# Designing an antibody against a Desulfobotulus ATP-binding protein

The target is an ATP-binding protein from Desulfobotulus, or possibly one domain of it. Its site spans several helices and an adjoining loop, mixing hydrophobic and charged side chains. The binder is an antibody Fv, made of heavy-chain and light-chain variable domains.

Target sequence: MKKIRVEAVLDKLETVLVFTGEEAEAAGLDPGKCIKLALVLEEAFVNICSYAYPEGSGITEIFCYTDESFFMVEIHDEGEAFNILSLPDPDTSLGIDEREIGGLGIHFIRKFTDKVTYRREENRNILSMHFGIH

Starting design: VH: QVQLLESGAVLARPGTSVKISCKASGFSITDDIMHWVKQRPGQGLEWIGGNDLEFGKIMYDPKFQGRVTITADTSTSTVFMELSSLRSEDTAVYYCARLEDVTRLYWGQGTLVTVSS VL: DIQMTQSPSSLSASVGDRVTITCKASQDIRYSLSWYQQKPEKAPKSLIYYTKYLADGVPSRFSGSGSGTDYTLTISSLQPEDFATYYCLQTKRYPLTFGGGTKVEIK

The predicted pose of the binder on its target:
């Protein structure tokens, strides 16, 4: 198990993507799944930066685990209770922000992970994502 | 294996329409976004539009909107692009392309459309 | 719209030369950049996707790098079959936009 701690700000997205990408490559995740991981983490981290700490900022911890079958990433924050998996599908009638390819929110996270779950424990939001190594 | 097979070359007169087909195999056209790209002789590549069948959304570059219609037939795994009111500047090769996982295009062989008076 | 500025528009090089082609995006595209090789009268061929991954069958002399707005294609030792036109493509936002292309010619 490896982890990093970063402030929940967009300036730290690069650090998160580099850390998780290196761990995924070391675990043997193929390039297609490494790309899916990066896209999913961008969406998840951006949501945490936007919603978890409405009055300021806080810490996120990103954990990477590997077993025989899966590469797993967990994102923990201590922000307000917020299940990003309960967000509605985007309204496609909205303006320029819907022009992002792969910016379809939670549907994108579900589509590109083999398993995704949310839990709230001891004032932490915990998003757990699984990618098959195959 | 992924294959995109486009319909044959077209010689057309100005003011008419052309409909190009692109038959896909090796993947589902509902899983990836299918795109169309134009290349005039000796020129660069230019995106025309795309069809995201999963969300029922068709996107066009504004300069083509109004003259281009992108459609699909999932039962035959075929996408189409129809270009109307043809002009001489529409002489180009038209590529269909599959965008895999938001990052990688797979290209058809291209369809040459020649518009001459 | 994201503008892609590709440099140079053409270059002359000899077999064995190291060649560097750049693309600059008008805004952050977060690695959503790919490179294509096109020979005369042929469809473009996928070369590199998501900044750095080689497409199947692409020789290791090709490499890609970059982040944010600045991306680079490198050919470490140019071969006769590499004389072609190269395009970058951003797939971060609609409309999809290509760089203007770089024609690599024999010196």
């Amino acid at each position: 198990m490896k982890k990093i701690r970063v402030e929940a700000v967009l300036d730290k997205l690069e650090t998160v993507l580099v850390f998780t990408g290196e761990e995924a490559e070391a675990a043997g995740l193929d390039p297609g799944k490494c790309i899916k991981l990066a896209l999913v983490l961008e969406e998840a981290f951006v949501n945490i930066c936007s919603y978890a700490y409405p009055e300021g900022s806080g810490i996120t911890e990103i954990f990477c685990y590997t077993d025989e079958s899966f590469f797993m990433v967990e994102i923990h924050d201590e922000g307000e209770a917020f299940n990003i998996l309960s967000l509605p599908d985007p309204d496609t009638s909205l303006g320029i922000d819907e022009r992002e390819i792969g910016g379809l929110g939670i549907h994108f996270i579900r589509k590109f992970t083999d398993k995704v779950t949310y839990r709230r424990e001891e004032n932490r939001n915990i998003l757990s994502m699984h990618f098959g190594i195959h | 294996q992924v294959q995109l097979l486009e319909s044959g070359a077209v010689l057309a007169r100005p003011g008419t329409s052309v409909k190009i087909s692109c038959k896909a195999s090796g993947f589902s056209i509902t899983d990836d976004i299918m795109h169309w790209v134009k290349q005039r002789p000796g020129q660069g590549l230019e995106w025309i539009g795309g069809n995201d069948l999963e969300f029922g959304k068709i996107m066009y570059d504004p300069k083509f909107q109004g003259r281009v219609t992108i459609t699909a037939d999932t039962s035959t795994s075929t996408v189409f692009m129809e270009l109307s009111s043809l002009r001489s500047e529409d002489t180009a090769v038209y590529y269909c392309a599959r965008l895999e996982d938001v990052t990688r295009l797979y290209w058809g062989q291209g369809t040459l459309v020649t518009v001459s008076s | 719209d994201i503008q892609m500025t590709q440099s140079p528009s053409s270059l002359s090089a000899s077999v064995g030369d190291r060649v560097t082609i750049t693309c600059k995006a008008s805004q952050d595209i977060r690695y959503s950049l790919s490179w294509y090789q096109q020979k005369p009268e042929k469809a473009p061929k996928s070369l590199i996707y998501y900044t750095k991954y080689l497409a199947d069958g692409v020789p290791s002399r090709f490499s890609g790098s970059g982040s944010g707005t600045d991306y680079t294609l490198t050919i470490s030792s140019l071969q006769p079959e590499d004389f072609a036109t190269y395009y970058c493509l951003q797939t971060k936002r609609y409309p999809l936009t290509f760089g203007g292309g770089t024609k690599v010619e024999i010196k």

All structures and outcomes here are computed predictions, not laboratory measurements. Residues are numbered sequentially along each chain, not by an antibody numbering scheme. Each variant is built on and compared with the reference, the best design so far, which changes only when a variant improves on it.

1. What happens when light-chain Tyr50, in CDR-L2, is changed to Asn? The mutation is predicted to be very harmful. The tyrosine rests against the target's Ile35 and Ala38, and with asparagine the antibody can no longer be placed reliably. A small polar amide is probably a poor cover for this hydrophobic stretch of helix.

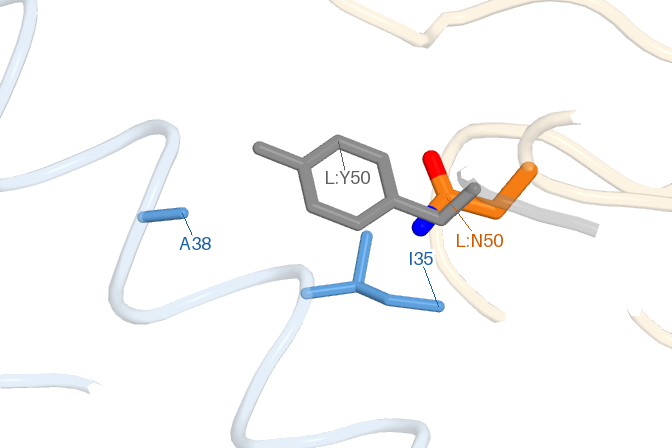
Light-chain Tyr50 to Asn beside target Ile35 and Ala38, with the old side chain in gray, the new one in orange and target residues in blue. Here and below, any dashes link polar atoms that lie close in one sampled model; the description keeps to bonds found in a majority of the models.

2. How does the design take heavy-chain Leu99 to Val together with light-chain Tyr53 to Ser and Tyr94 to Phe? This combination is predicted to be harmful. Heavy-chain Leu99 only grazes the target's Ile101, while light-chain Tyr53 covers target Pro31 and Ile35; neither replacement keeps a steady contact. Light-chain Tyr94 lies against target Arg99 and Ile101, with a backbone hydrogen bond to the arginine. The antibody now shifts, and the phenylalanine meets target Leu104 and Phe108 instead. No single mutation can be blamed.

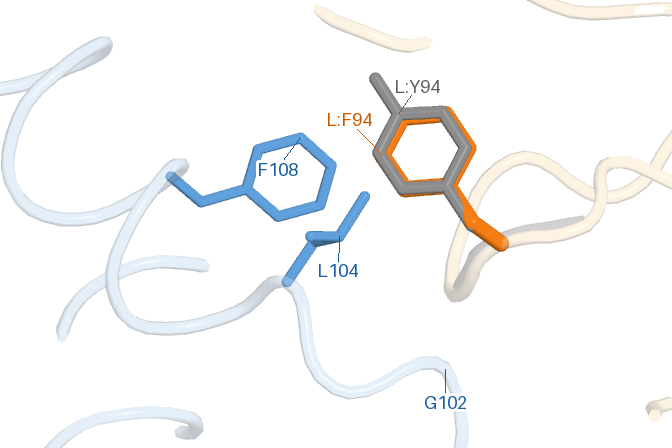
Light-chain Tyr94 to Phe near target Gly102, Leu104 and Phe108, with the old binder overlaid on the variant's pose.

3. What about light-chain Arg30 to Leu, in CDR-L1? This is predicted to be helpful, and the variant becomes the reference. Arginine touches the target's Leu13 and forms a salt bridge with its Glu42. Leucine gives up the bridge but still touches both, and picks up target Leu17 as light-chain Tyr31 loses it. Nonpolar contact with the two leucines seems to be worth more here than the charge pair.

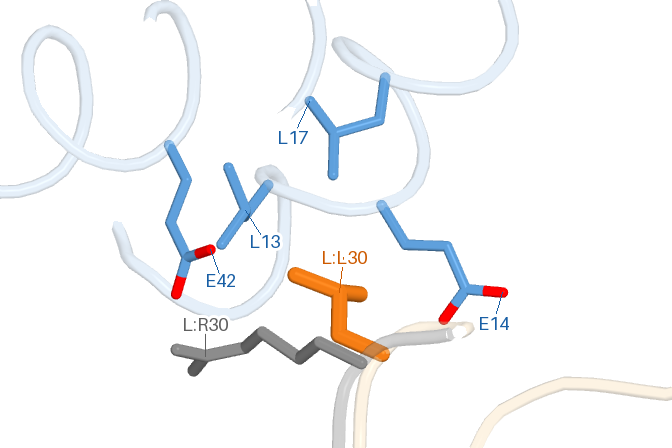
Light-chain Arg30 to Leu among target Leu13, Glu14, Leu17 and Glu42.

4. Does heavy-chain Glu54 to Tyr, in CDR-H2, make a difference? It is predicted to be harmless, with no real gain, so the reference stays. Glutamate hydrogen-bonds to the target's His107 and pairs with its Lys111, whereas tyrosine just leans on the lysine. Light-chain Arg93 also loses its salt bridge to target Glu100. These polar links appear dispensable, or else the ring makes up for them.

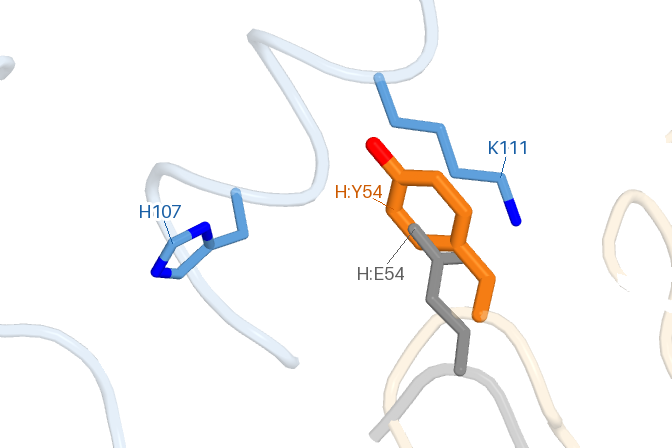
Heavy-chain Glu54 to Tyr next to target His107 and Lys111.

5. What comes of combining light-chain Leu30 to Phe, Tyr50 to Thr and Arg93 to Phe? The trio is predicted to be severely harmful, leaving no dependable binding pose. It disturbs light-chain Leu30 on the target's leucines, light-chain Tyr50 on target Ile35 and Ala38, and light-chain Arg93, which bonds to target Glu98 and Glu100. Given the first variant, losing the tyrosine is a plausible cause, but it is not isolated here.

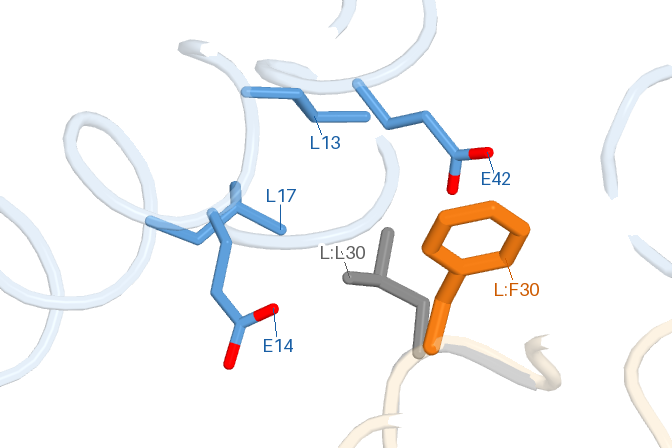
Light-chain Leu30 to Phe near target Leu13, Glu14, Leu17 and Glu42, with the variant overlaid on the reference's pose.

6. How does heavy-chain Val102 to Pro fare in CDR-H3? The prediction is that it is very harmful. Valine sits against the target's Leu39 and Ile101. Proline keeps the first but moves toward target Ile35, Lys36 and Phe112, and the whole antibody shifts, pulling heavy-chain Phe55 off target Leu104 and light-chain Leu30 off target Leu17. Proline's restricted backbone may force the loop into a less suitable shape.

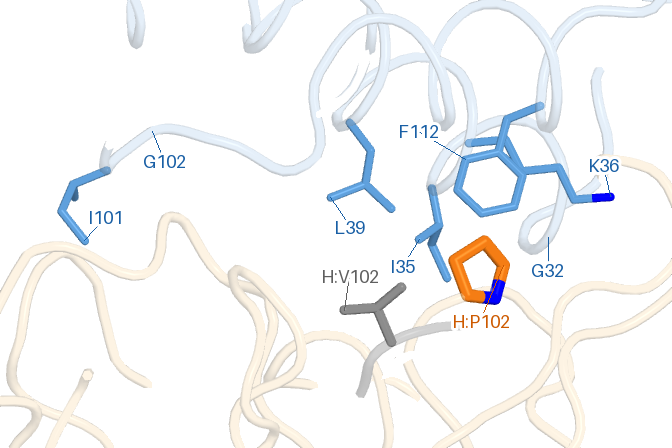
Heavy-chain Val102 to Pro with target Ile35, Lys36, Leu39, Ile101 and Phe112.

7. And light-chain Tyr53 to Met, in CDR-L2? This mutation is predicted to be strongly harmful. The tyrosine covers the target's Pro31 and Ile35 and hydrogen-bonds to its Glu25; with methionine, no trustworthy pose emerges. Methionine is hydrophobic but has neither a flat ring nor a hydroxyl, and either could be what is missing.

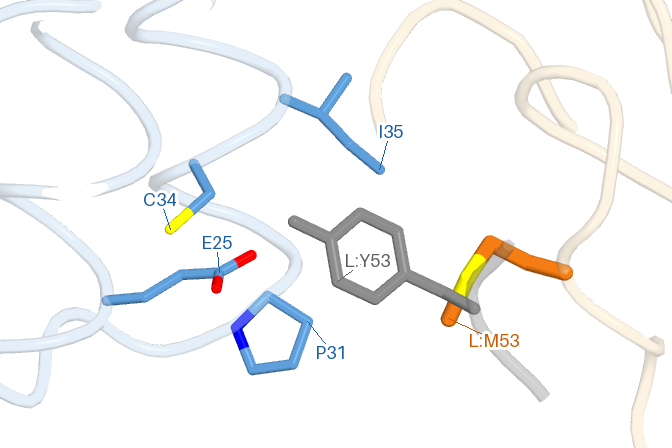
Light-chain Tyr53 to Met beside target Glu25, Pro31, Cys34 and Ile35.

8. What does heavy-chain Phe55 to Tyr do in CDR-H2? It is predicted to be harmless and leaves the reference unchanged. Both rings lie against the target's Leu104 and His107, and tyrosine adds a hydrogen bond to the histidine. That bond may simply replace one made to water, yielding little net benefit.

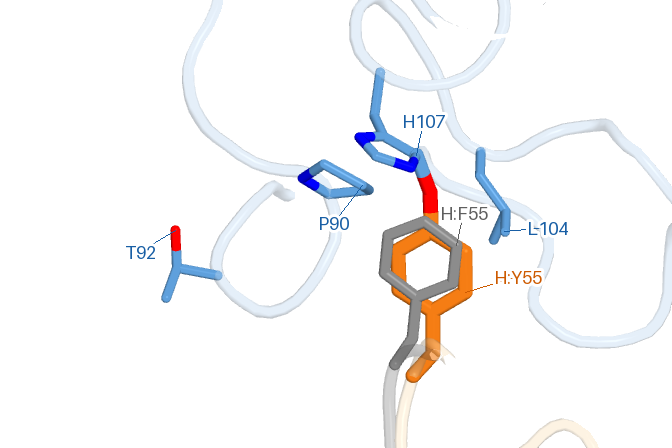
Heavy-chain Phe55 to Tyr near target Thr92, Leu104 and His107.

9. What if heavy-chain Val102 is changed to Leu? The predicted effect is neutral, and valine stays. Leucine keeps the contacts with the target's Leu39 and Ile101 and reaches its Phe108, while light-chain Arg93 loses its bridge to target Glu100. This hydrophobic patch apparently has room for a larger side chain, though leucine gains nothing overall.

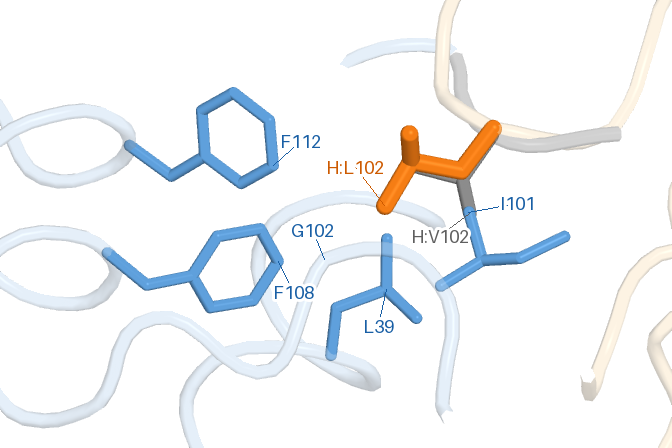
Heavy-chain Val102 to Leu among target Leu39, Ile101, Phe108 and Phe112.

10. Where does light-chain Leu96 to His, in CDR-L3, leave the design? It is predicted to be harmful. Leucine touches the target's Ile101, but histidine finds no lasting contact. Heavy-chain Val102 also loses that isoleucine, light-chain Lys92 loses its backbone hydrogen bond to it, and heavy-chain Phe55 leaves target Leu104. A polar ring seems to unsettle the nonpolar seat for the target's loop.

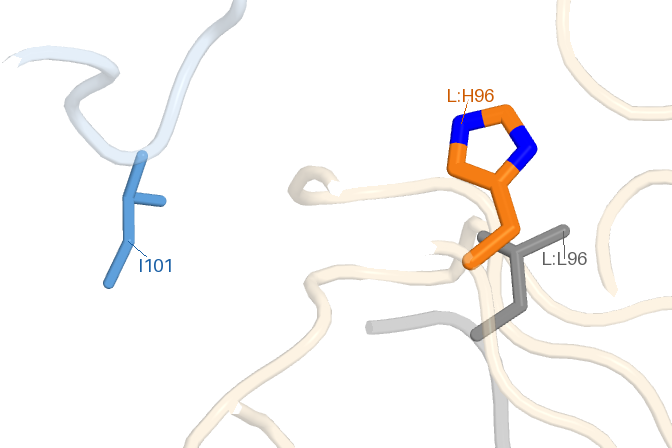
Light-chain Leu96 to His next to target Ile101.

11. Does light-chain Arg93 to Lys, also in CDR-L3, matter? The swap is predicted to be harmless, and is not carried forward. Arginine hydrogen-bonds to the backbone of the target's Glu98 and forms a salt bridge with its Glu100; lysine merely touches the latter. This adds to the evidence that the bridge contributes little.

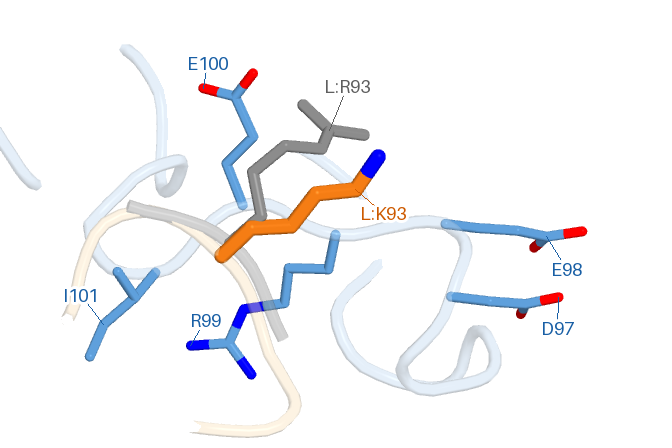
Light-chain Arg93 to Lys alongside target Glu98, Arg99 and Glu100.

12. How about heavy-chain Val102 to Tyr? This one is predicted to be helpful, giving a new reference. Like valine in the previous reference, tyrosine touches the target's Leu39 and Ile101, but it also reaches target Phe108 and Phe112. Next door, heavy-chain Asp101 gains a salt bridge to target Lys36. A broad aromatic ring probably fills this patch better than valine or leucine, without proline's backbone constraint.

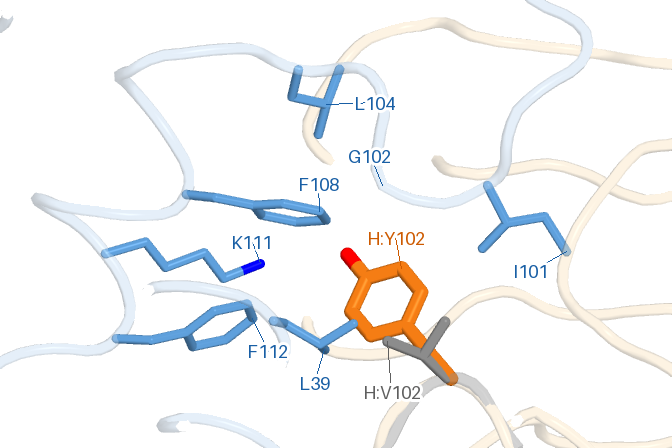
Heavy-chain Val102 to Tyr among target Leu39, Ile101, Leu104, Phe108 and Phe112.

13. What follows from heavy-chain Asp52 to Tyr, Glu54 to Asn and Phe55 to Gln, all in CDR-H2? Together they are predicted to be harmful. The tyrosine settles on the target's Leu104, which the aspartate only brushed. However, asparagine drops the salt bridge to target Lys111, and glutamine keeps target Leu104 but loses His107. Heavy-chain Asp101 loses its bridge to target Lys36 as well. The cost cannot be assigned to any one mutation.

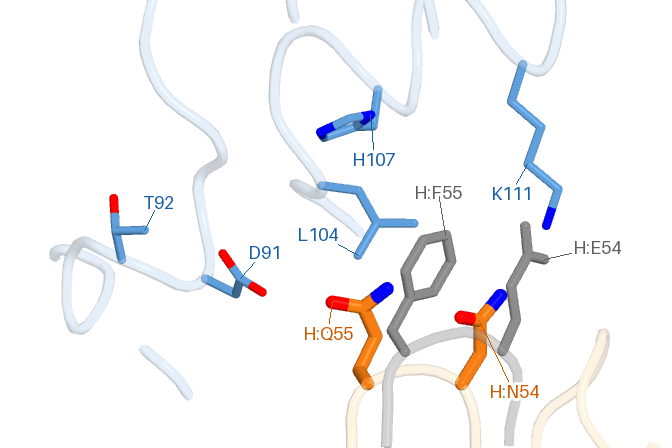
Heavy-chain Phe55 to Gln and Glu54 to Asn near target Leu104, His107 and Lys111.

14. What is the effect of heavy-chain Glu54 to Tyr and Thr103 to Phe, plus light-chain Tyr31 to Phe? The set is predicted to be helpful, and all three enter the reference. Heavy-chain Tyr54 trades the bridge to the target's Lys111 for ring contact and a hydrogen bond with its His107. Heavy-chain Phe103 rests on target Ile35, which threonine hardly reached. Light-chain Phe31 loses the hydrogen bond to target Glu14 but still touches it and adds target Leu17. Better nonpolar coverage may explain the gain. The heavy-chain Tyr54 mutation was neutral alone in an earlier reference, and the credit here cannot be divided.

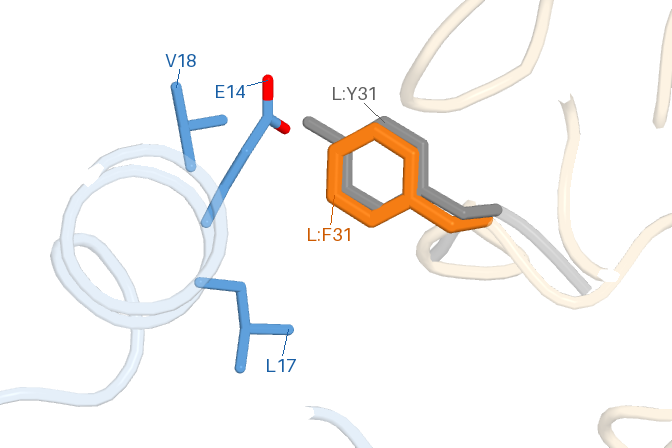
Light-chain Tyr31 to Phe beside target Glu14, Leu17 and Val18.

15. What happens with heavy-chain Asp101 to Met, in CDR-H3? The change is predicted to be harmful. Aspartate pairs with the target's Lys36 and touches its Phe112. Methionine lies against target Ile35 and Lys36 but cannot form the salt bridge, and heavy-chain Asp31 loses its backbone hydrogen bond to target Lys111. New nonpolar contacts elsewhere do not compensate, suggesting that this charge pair matters.

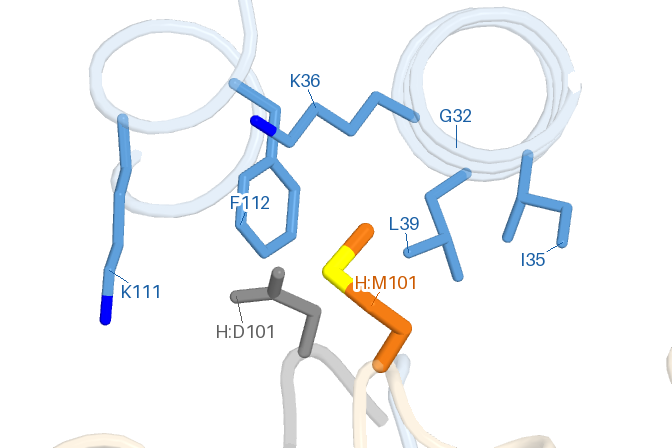
Heavy-chain Asp101 to Met with target Ile35, Lys36 and Phe112.

16. How does the design respond to heavy-chain Phe55 to Leu? The mutation is predicted to be harmless but no improvement, so phenylalanine stays. The ring touches the target's Thr92, Leu104 and His107, while leucine keeps only Leu104. Hydrophobic contact with that residue may be all this position needs.

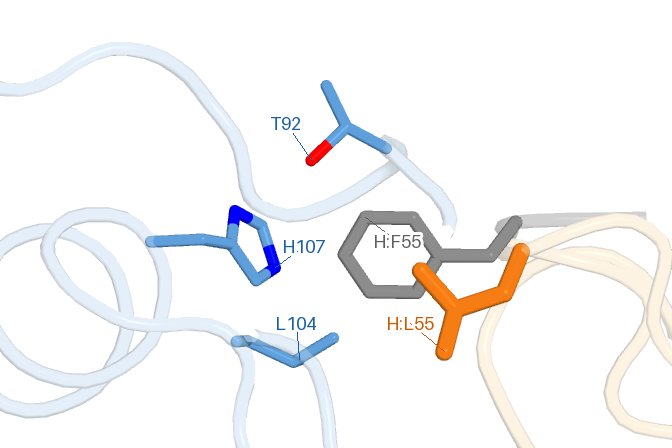
Heavy-chain Phe55 to Leu near target Thr92, Leu104 and His107.

The best design overall is variant 14, which carries light-chain Leu30 and Phe31 and heavy-chain Tyr54, Tyr102 and Phe103. It is predicted to be far better than the start, with a confidently modelled interface.

Final design: VH: QVQLLESGAVLARPGTSVKISCKASGFSITDDIMHWVKQRPGQGLEWIGGNDLYFGKIMYDPKFQGRVTITADTSTSTVFMELSSLRSEDTAVYYCARLEDYFRLYWGQGTLVTVSS VL: DIQMTQSPSSLSASVGDRVTITCKASQDILFSLSWYQQKPEKAPKSLIYYTKYLADGVPSRFSGSGSGTDYTLTISSLQPEDFATYYCLQTKRYPLTFGGGTKVEIK

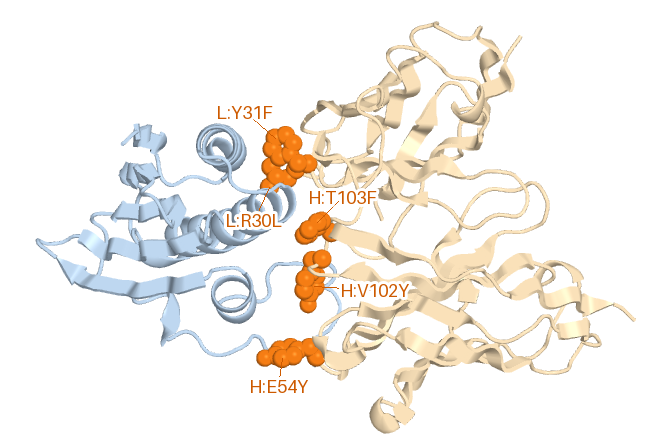
The whole final complex, with the target in pale blue, the binder in pale orange and side chains that differ from the start as orange spheres.

So what does this target want from a binder? The predictions favor hydrophobic, often aromatic, coverage of its helices. That means tyrosines at light-chain positions 50 and 53 over target Pro31, Ile35 and Ala38, a leucine at light-chain 30 against target Leu13 and Leu17, and a tyrosine at heavy-chain 102 against target Phe108 and Phe112. The rings at heavy-chain 54 and 103 and light-chain 31 are favored as a group.

The target's loop is held by light-chain Leu96 against its Ile101, and by backbone hydrogen bonds from light-chain Lys92 and Tyr94. Among the charged residues tested, heavy-chain Asp101, opposite target Lys36, has the best case for staying. Heavy-chain 55 accepts Phe, Tyr or Leu, and light-chain 93 accepts Arg or Lys.

The predictions argue against replacing either CDR-L2 tyrosine with a non-aromatic residue, putting a polar side chain at light-chain 96, or placing proline at heavy-chain 102.